Designing a minibinder against Talaromyces orotate phosphoribosyltransferase

This site on Talaromyces orotate phosphoribosyltransferase poses a mixed chemical problem. Its strands present phenylalanines and small aliphatic residues, while the surrounding loops and helices carry polar and largely basic side chains. A binder has to cover the greasy part while accommodating the charges around it. All structures and binding outcomes here come from prediction, and none is measured.

Target sequence: MSPALAVDQDYKSSLLSLLVANNALAFGTFTLKSGRESPYFLTSSRLYTAPLLRQTSASFANVISAPPFVSVGGDGAITPNFDIVFGPAYKGIPECVGVVNELAVRDAIAGTSTWDNISYSFNRKEAKDHGEGGNIVGAPLKGKRVLIVDDVITAGTALREAVGIIQKEGGTVAGVVLLFDRQERVSDTERKSAIGAAERDLGGNIPIRAVLVFQDLIEKLGDKIGENEVRRLEEYRAKYGAE

Starting binder, 94 residues: NRALREAREEARRVLEEEGAYGALILAFILFREVSDDDELYRLLGELSAMLADFASDDDDDDDELGFDVDPDQEREVRRLADRILRLVRERERQ

The predicted pose of the binder on its target:
């Protein structure tokens, strides 16, 4: 019996409750840019208060402290499979810094050095010079294993751009962790989720995980949001759910 | 009731402080309190649809609403939001 005890399900419930309380997640009828009528809306634009940033950072840290982003030895010792946490501009910047800081705090509390060699980096959206020099702020990427953190992936374009930036700088993408997986198909013709399509398009060797998934809304908040909202979520999944 | 009044006051404050983005947050706040009021629920959905129609091409907001609305669009958003707030106030008195 390992999955339930190895992953503290309380962090998902805690994060979801905090997102609702701080108006970052709501249930209702929302028209998305895709034209879909969604029974919920999540915005990462409000994750800037100290409690919300800390809880978000802690939740990302929980995910990246477990396989496949670490290797766990026979004595339980953790060895990271990445060197750098990368946050694509602009929304990924607070996340990559917050996660690295959270890992440092965990080492300080435990008296360990598991994360001593982990750094952060992020990109600029506009070139600093005339096409020369890097658009990277933070640790250099050359020769490094890079873990991308970001909020939501809907079409995969932003992720592919981040992968391209890292590869151009001589880094290797070791994995991706997103705040939320909508678990809905990209389109009528692409029945995989954005995550599933991205994993396929990147060759299947880059693990992509999310802190929260659509199913968590039903499982963790179902008793708190009412039967009508649960029904709308279930109907949405039936209509648009990914394979 | 007291919860509905507090929600309306918060919704009005965010609308005043945050413009078109404030209208999105107004919807977040009010949907929680009006789930059993079909008229208000529908109007909040219409507000969301109006904001989606006005959305910008900013790629950082793949599934979020844009915030580069012109003055005429801002007035339309404000008008609908004000109507919603007035109806909420009427519900408070019942």
């Amino acid at each position: 019996m390992s999955p339930a005890l190895a992953v503290d399900q309380d962090y998902k419930s805690s994060l979801l409750s905090l997102l609702v309380a701080n108006n970052a997640l709501a249930f209702g009828t929302f028209t998305l840019k895709s034209g879909r009528e969604s029974p919920y809306f999540l915005t990462s634009s409000r994750l800037y208060t100290a409690p919300l940033l800390r809880q978000t950072s802690a939740s990302f840290a929980n995910v990246i402290s477990a396989p496949p982003f670490v290797s766990v030895g026979g004595d339980g010792a953790i060895t990271p499979n990445f060197d750098i946490v990368f946050g694509p501009a602009y929304k990924g910047i607070p996340e990559c810094v917050g996660v690295v800081n959270e890992l440092a705090v965990r080492d300080a509390i435990a008296g360990t050095s598991t994360w001593d060699n982990i750094s952060y980096s992020f990109n600029r959206k506009e070139a600093k010079d005339h096409g020369e020099g890097g658009n990277i702020v933070g640790a250099p990427l050359k020769g490094k294993r890079v873990l991308i953190v970001d909020d939501v992936i809907t079409a995969g374009t932003a992720l592919r751009e981040a992968v391209g930036i890292i590869q151009k700088e001589g880094g290797t993408v070791a994995g991706v962790v997103l705040l939320f997986d909508r678990q809905e198909r990209v389109s009528d013709t692409e029945r995989k989720s954005a995550i599933g399509a991205a994993e396929r398009d990147l060759g299947g060797n880059i693990p992509i995980r999310a802190v929260l998934v659509f199913q968590d809304l039903i499982e963790k908040l179902g008793d708190k949001i009412g039967e009508n909202e649960v029904r709308r979520l279930e109907e949405y999944r039936a209509k648009y759910g990914a394979e | 009731n007291r919860a509905l009044r507090e929600a309306r006051e918060e919704a009005r404050r965010v609308l005043e402080e945050e413009g078109a983005y404030g209208a999105l947050i107004l919807a977040f706040i009010l949907f929680r309190e009006v789930s059993d009021d079909d008229e208000l629920y529908r109007l909040l959905g219409e507000l969301s649809a109006m904001l989606a129609d006005f959305a910008s091409d900013d790629d950082d907001d793949d599934d979020e609403l844009g915030f580069d609305v012109d003055p005429d669009q801002e007035r339309e958003v404000r008008r609908l939001a004000d109507r919603i707030l007035r109806l909420v106030r009427e519900r408070e008195r019942q």

The binder lays its second helix across the target's Phe30 and Phe41, with the first and third helices and an acidic loop making contacts nearby. Each variant is a single replacement in the running best, initially the starting design.

1. The first replacement is Glu18 to Met, in the binder's first helix, where the glutamate forms a salt bridge with target Arg46. With Met in place, predicted binding is far weaker than for the running best. No reliable pose emerges. A neutral side chain cannot pair with the arginine, so the lost charge is the likely cause.

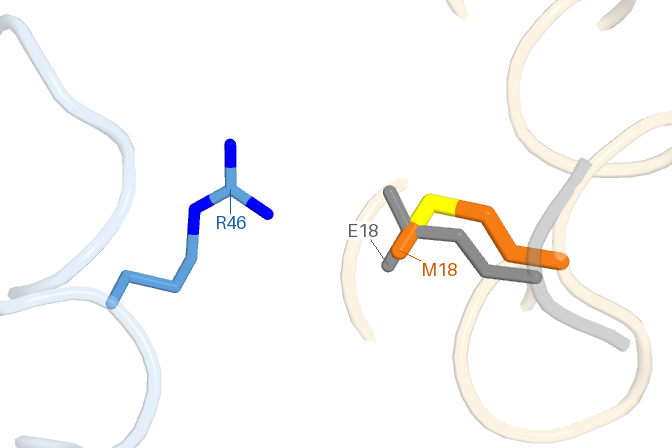
Binder Glu18 to Met beside target Arg46, with the old side chain gray, the new one orange and target residues blue. Dashes in these pictures mark polar contacts in a single prediction; only those that persist from model to model count as bonds in the text.

2. Binder Ile25, in the second helix, rests against the same Arg46 and is changed to Leu. The predicted verdict is an impaired binder, with no dependable placement on the target. Since the two residues are isomers, the preference probably lies in where the side chain branches.

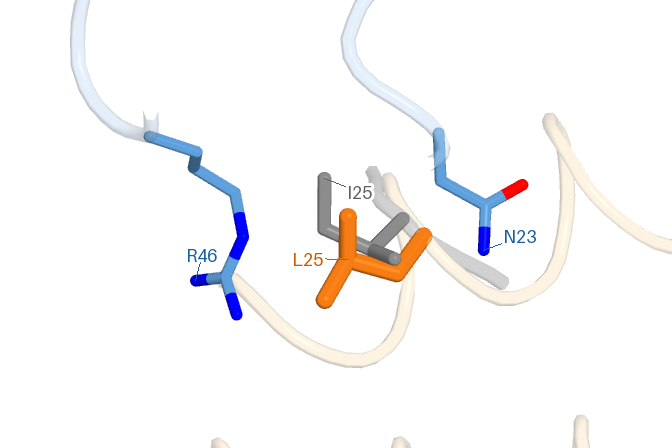
Ile25 to Leu, with target Asn23 and Arg46.

3. Arg32 to Phe alters a second-helix residue that hydrogen bonds to target Asn23 and the backbone of Val20. The binder is expected to bind much less tightly, and its position becomes uncertain. The ring cannot make those bonds, but its rigid bulk could just as well be the trouble.

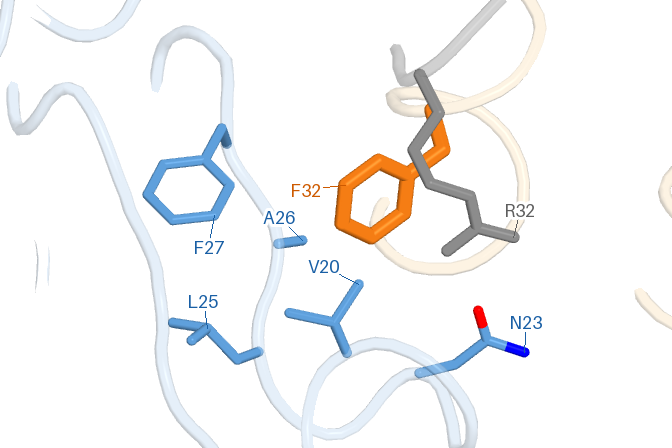
Arg32 to Phe, with target Val20, Asn23, Leu25, Ala26 and Phe27.

4. Phe28 to Met changes the middle of the second helix, where the ring touches target Asn23, Ala24, Leu25, Ala26, Phe30, Phe41 and Thr43. This pushes predicted binding upward, and the variant becomes the running best. Methionine keeps all those partners except Asn23, which binder Ile29 now touches; a flexible chain may settle into the patch more easily than a ring. Binder Asp62 gains a salt bridge to target Lys91, while Tyr21 leaves target Ser45, and Arg32 and Tyr41 lose hydrogen bonds to target Asn23 and Glu229, respectively.

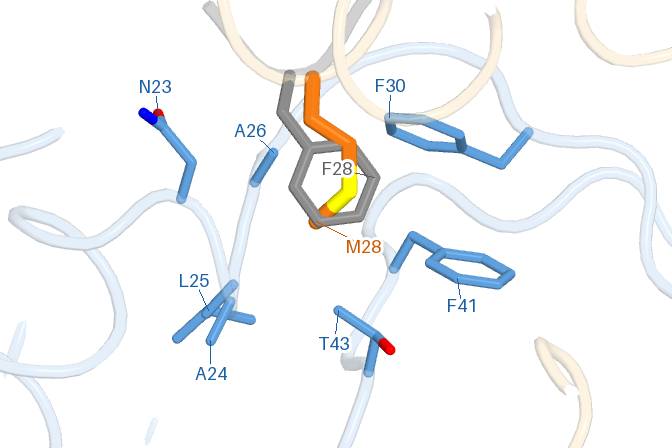
Phe28 to Met, among target Asn23, Ala24, Leu25, Ala26, Phe30, Phe41 and Thr43.

5. A turn away, binder Leu24 lies against target Phe30 and Phe41. With Leu24 to Ile, modelled binding is weaker than for the running best. Isoleucine reaches both rings, and the Lys91 salt bridge merely passes from binder Asp62 to Asp63. The contacts do not explain the loss, though a beta-branched residue may sit less well at this point in the helix.

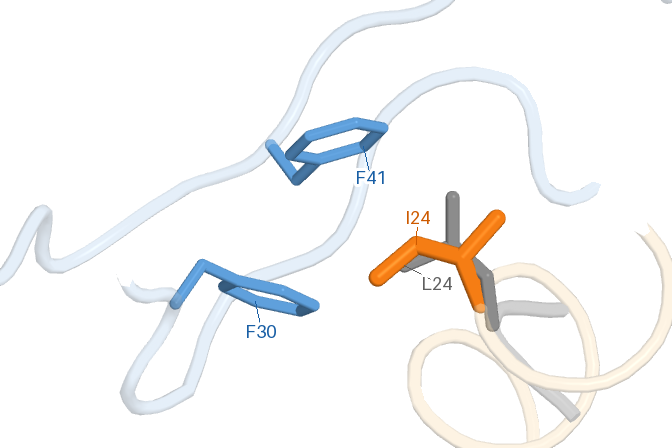
Leu24 to Ile, against target Phe30 and Phe41.

6. Asp63 to Met falls in the binder's acidic loop, where the aspartate currently has no lasting contact with the target. The prediction is an equivalent binder, so the running best stands. Methionine finds no steady partner either, which probably explains the indifference. Elsewhere, binder Arg32 recovers its bonds to target Val20 and Asn23, and Asp62 lets go of Lys91.

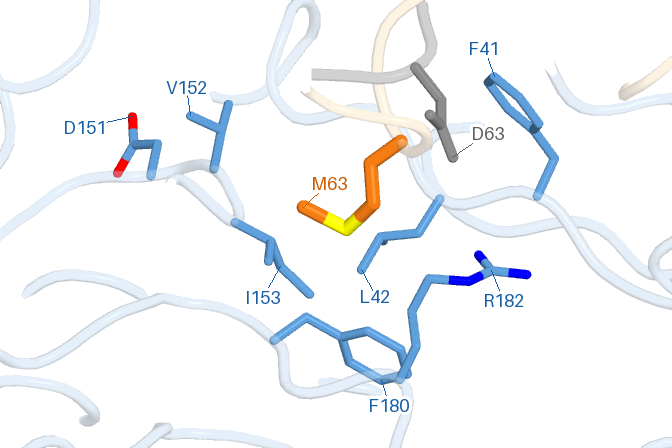
Asp63 to Met, with target Phe41, Leu42, Asp151, Val152, Ile153, Phe180 and Arg182.

7. Binder Phe31, in the second helix, covers target Gly28, Thr29 and Phe30. With Phe31 to Gln, it is expected that the binder holds far less tightly, and no convincing complex forms. A polar amide is presumably a poor substitute for a flat nonpolar ring over this stretch.

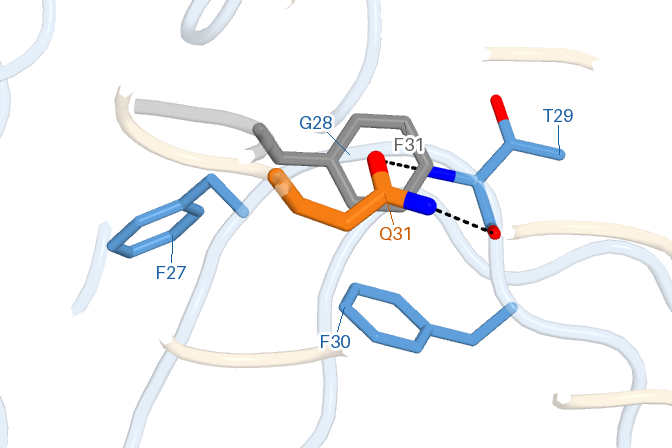
Phe31 to Gln, with target Phe27, Gly28, Thr29 and Phe30.

8. Met28 to Leu revisits the binder residue nestled among target Ala24, Leu25, Ala26, Phe30, Phe41 and Thr43. This drives predicted binding sharply downward and leaves the pose unresolved. Both Phe and Met are accommodated here, so hydrophobicity alone is not enough; leucine may be too short, or forked in the wrong place.

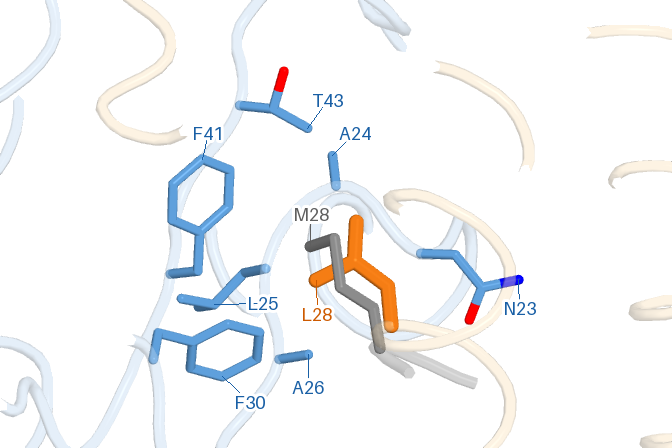
Met28 to Leu, with target Asn23, Ala24, Leu25, Ala26, Phe30, Phe41 and Thr43.

9. Arg32 to Gln replaces a binder arginine that, in the running best, only grazes target Val20. With Gln in place, predicted binding is about the same. The glutamine lies on target Ala26 and hydrogen bonds to the Phe27 backbone, while binder Asp62 loses its bridge to Lys91. The positive charge at position 32 seems dispensable in this background.

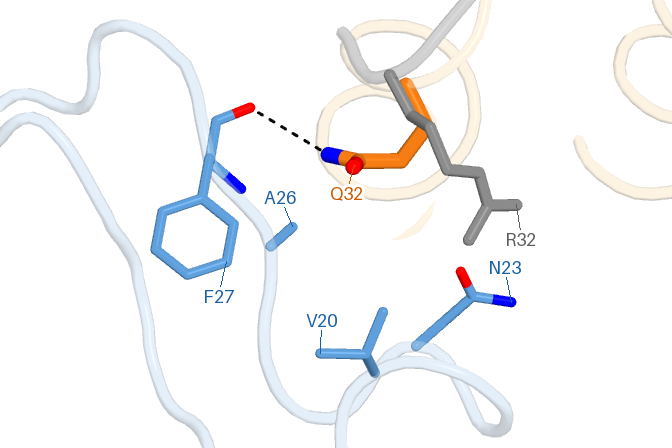
Arg32 to Gln, with target Val20, Asn23, Ala26 and Phe27.

10. Ile25 to Asp puts a carboxylate where the binder's isoleucine leans on target Arg46. The computed verdict is a severely impaired binder, without a trustworthy pose. An acid near an arginine looks attractive, but together with the Leu result, this suggests that the position needs isoleucine's particular nonpolar shape.

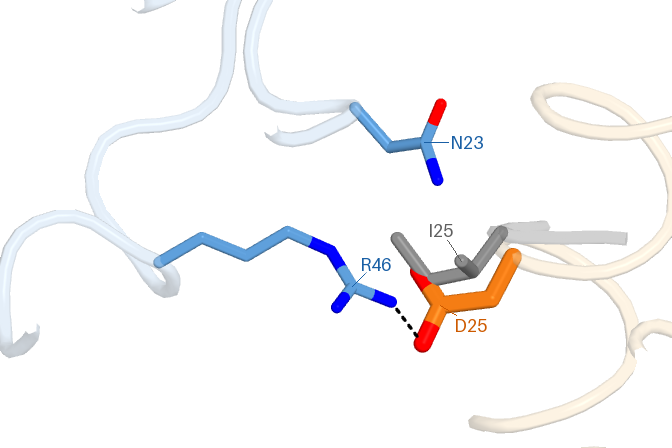
Ile25 to Asp, with target Asn23 and Arg46.

11. Binder Arg32, still only brushing target Val20, is now changed to Met. The variant is expected to bind just as tightly as the running best. Methionine rests on target Ala26 and Phe27, and the bridge from binder Asp62 to Lys91 again disappears. Since Arg, Gln and Met all serve, flexibility may be what Phe lacked, although that replacement was made before Met28 was present.

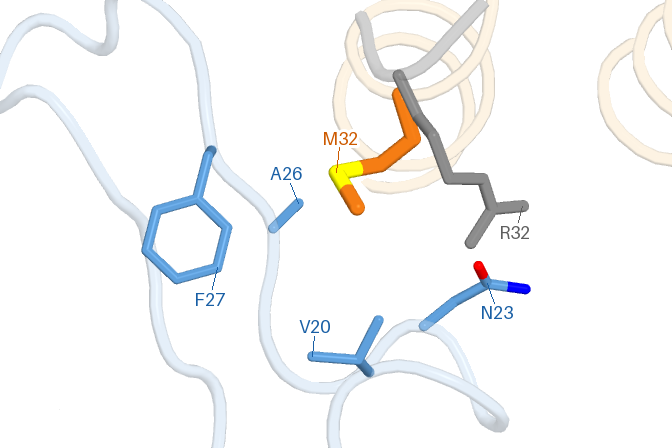
Arg32 to Met, with target Val20, Asn23, Ala26 and Phe27.

12. Gly45 to Arg adds a side chain in the binder's third helix, where glycine scarcely reaches target Thr29. This raises predicted binding, and the variant becomes the running best. The arginine lies against Thr29 and forms a salt bridge with target Glu37. Binder Tyr21 regains target Ser45, Arg32 regains Asn23 and Asp36 meets Arg232, while Leu24 and Ser48 slip off Phe30 and Asp62 releases Lys91. The gain could come from packing, charge pairing or a steadier helix once glycine is gone.

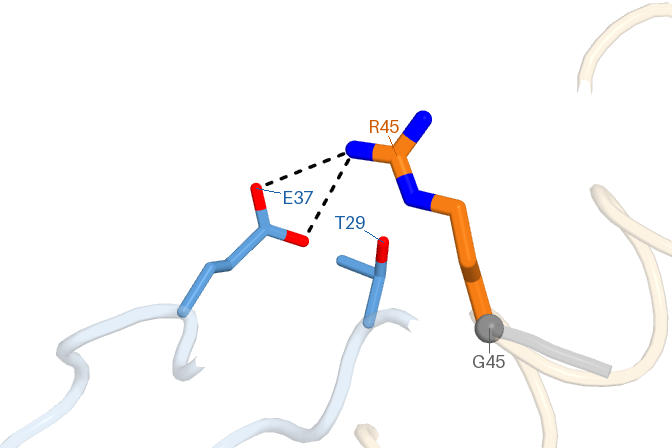
Gly45 to Arg, with target Thr29 and Glu37.

13. Asp59 to Gly strips a side chain from the acidic loop, at a position with no persistent target contact. With Gly in place, computed binding is about the same as for the running best. Glycine makes no steady contact either, so this position probably contributes little.

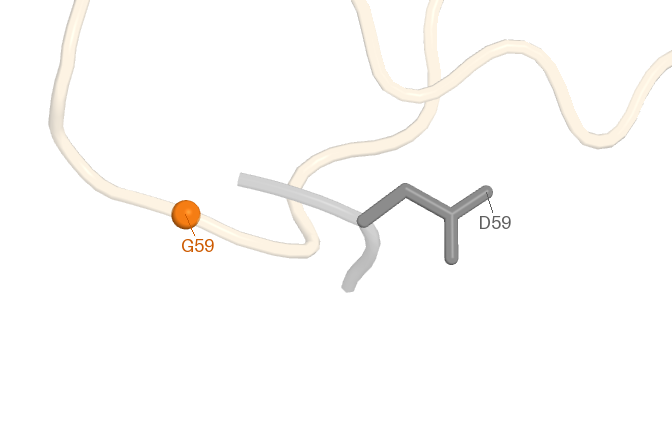
Asp59 to Gly, with the old binder laid onto the new pose and no target residue near enough to draw.

14. Arg45 to Glu reverses the charge of the binder residue that touches target Thr29 and pairs with Glu37. The prediction is an equivalent binder, and Arg stays. Glutamate keeps the Thr29 packing without the salt bridge, and binder Arg32 and Asp36 lose their holds on target Asn23 and Arg232. The advantage over glycine therefore seems to come from packing or helix stability more than from charge.

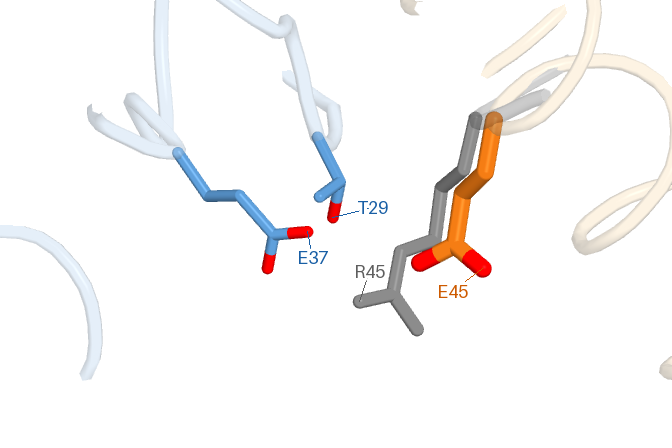
Arg45 to Glu, with target Thr29 and Glu37.

15. Phe31 to Trp enlarges the binder's ring over target Gly28, Thr29 and Phe30. This variant is expected to bind far less tightly. Tryptophan touches the same residues, but binder Tyr41 no longer packs on Gly28, nor Asp36 on Arg232. The larger ring may wedge its neighbours away; with the Gln result, this points to a space suited to phenylalanine in both size and polarity.

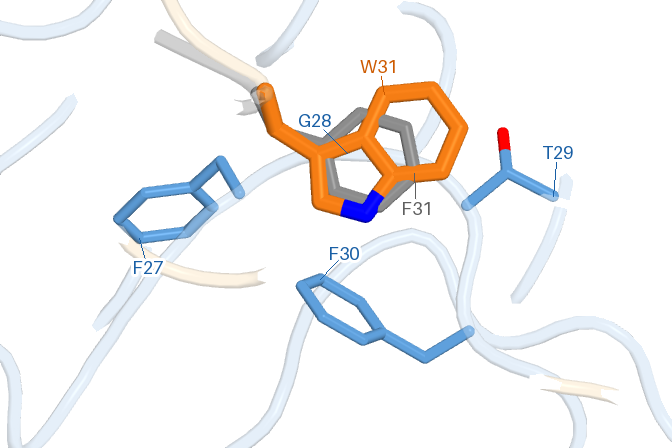
Phe31 to Trp, with target Phe27, Gly28, Thr29 and Phe30.

16. Asp57 to Glu lengthens a binder loop residue that only just reaches target Lys33. This leaves predicted binding where it was. The contact stays marginal, so the extra methylene apparently buys no useful pairing with the lysine.

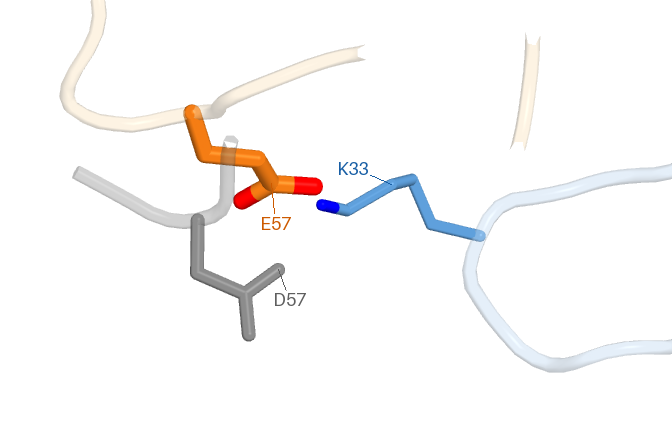
Asp57 to Glu, near target Lys33.

17. Asp63 to Gln removes a binder charge that, in the current running best, pairs with target Lys91. With Gln in place, modelled binding is about the same. Glutamine makes only glancing contact with the lysine, suggesting that this shifting salt bridge is worth little.

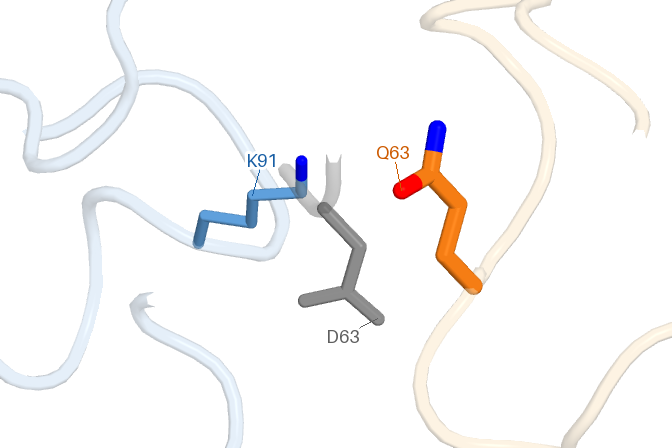
Asp63 to Gln near target Lys91, with the old binder laid onto the new pose.

The best design overall is variant 12, carrying Phe28 to Met and Gly45 to Arg. It is predicted to bind far better than the starting design, with a confidently modelled interface.

Final sequence: NRALREAREEARRVLEEEGAYGALILAMILFREVSDDDELYRLLRELSAMLADFASDDDDDDDELGFDVDPDQEREVRRLADRILRLVRERERQ

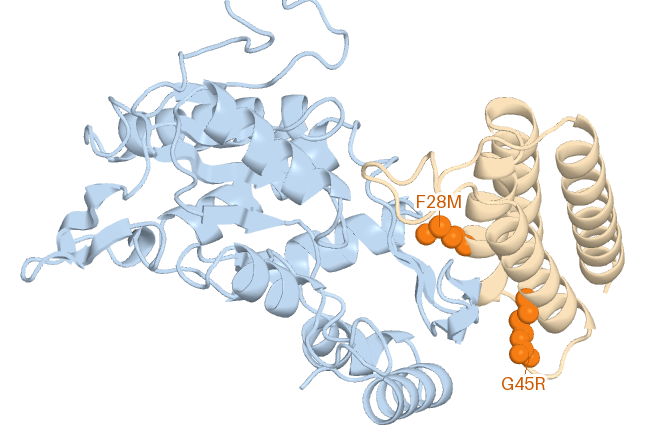
The final complex, with the target pale blue, the binder pale orange and the side chains that differ from the start as orange spheres.

The predictions favor a closely fitted nonpolar face on the binder's second helix: Met28 in the patch around target Phe30 and Phe41, Leu24 against Phe41, Phe31 over Gly28 to Phe30, and Ile25 against Arg46. Beside that face, they favor an acid at binder position 18 to pair with Arg46, and a long side chain of either charge at 45 to lie on Thr29. Position 32 accepts flexible residues, polar or not, and loop positions 57, 59 and 63 tolerate the replacements tried. The changes to avoid are neutralizing Glu18, putting Phe at 32, introducing polar groups at 25 or 31, and enlarging the ring at 31. Even conservative aliphatic swaps at 24, 25 and 28 weaken predicted binding, so this target appears to need the right side-chain shape as much as it needs hydrophobicity.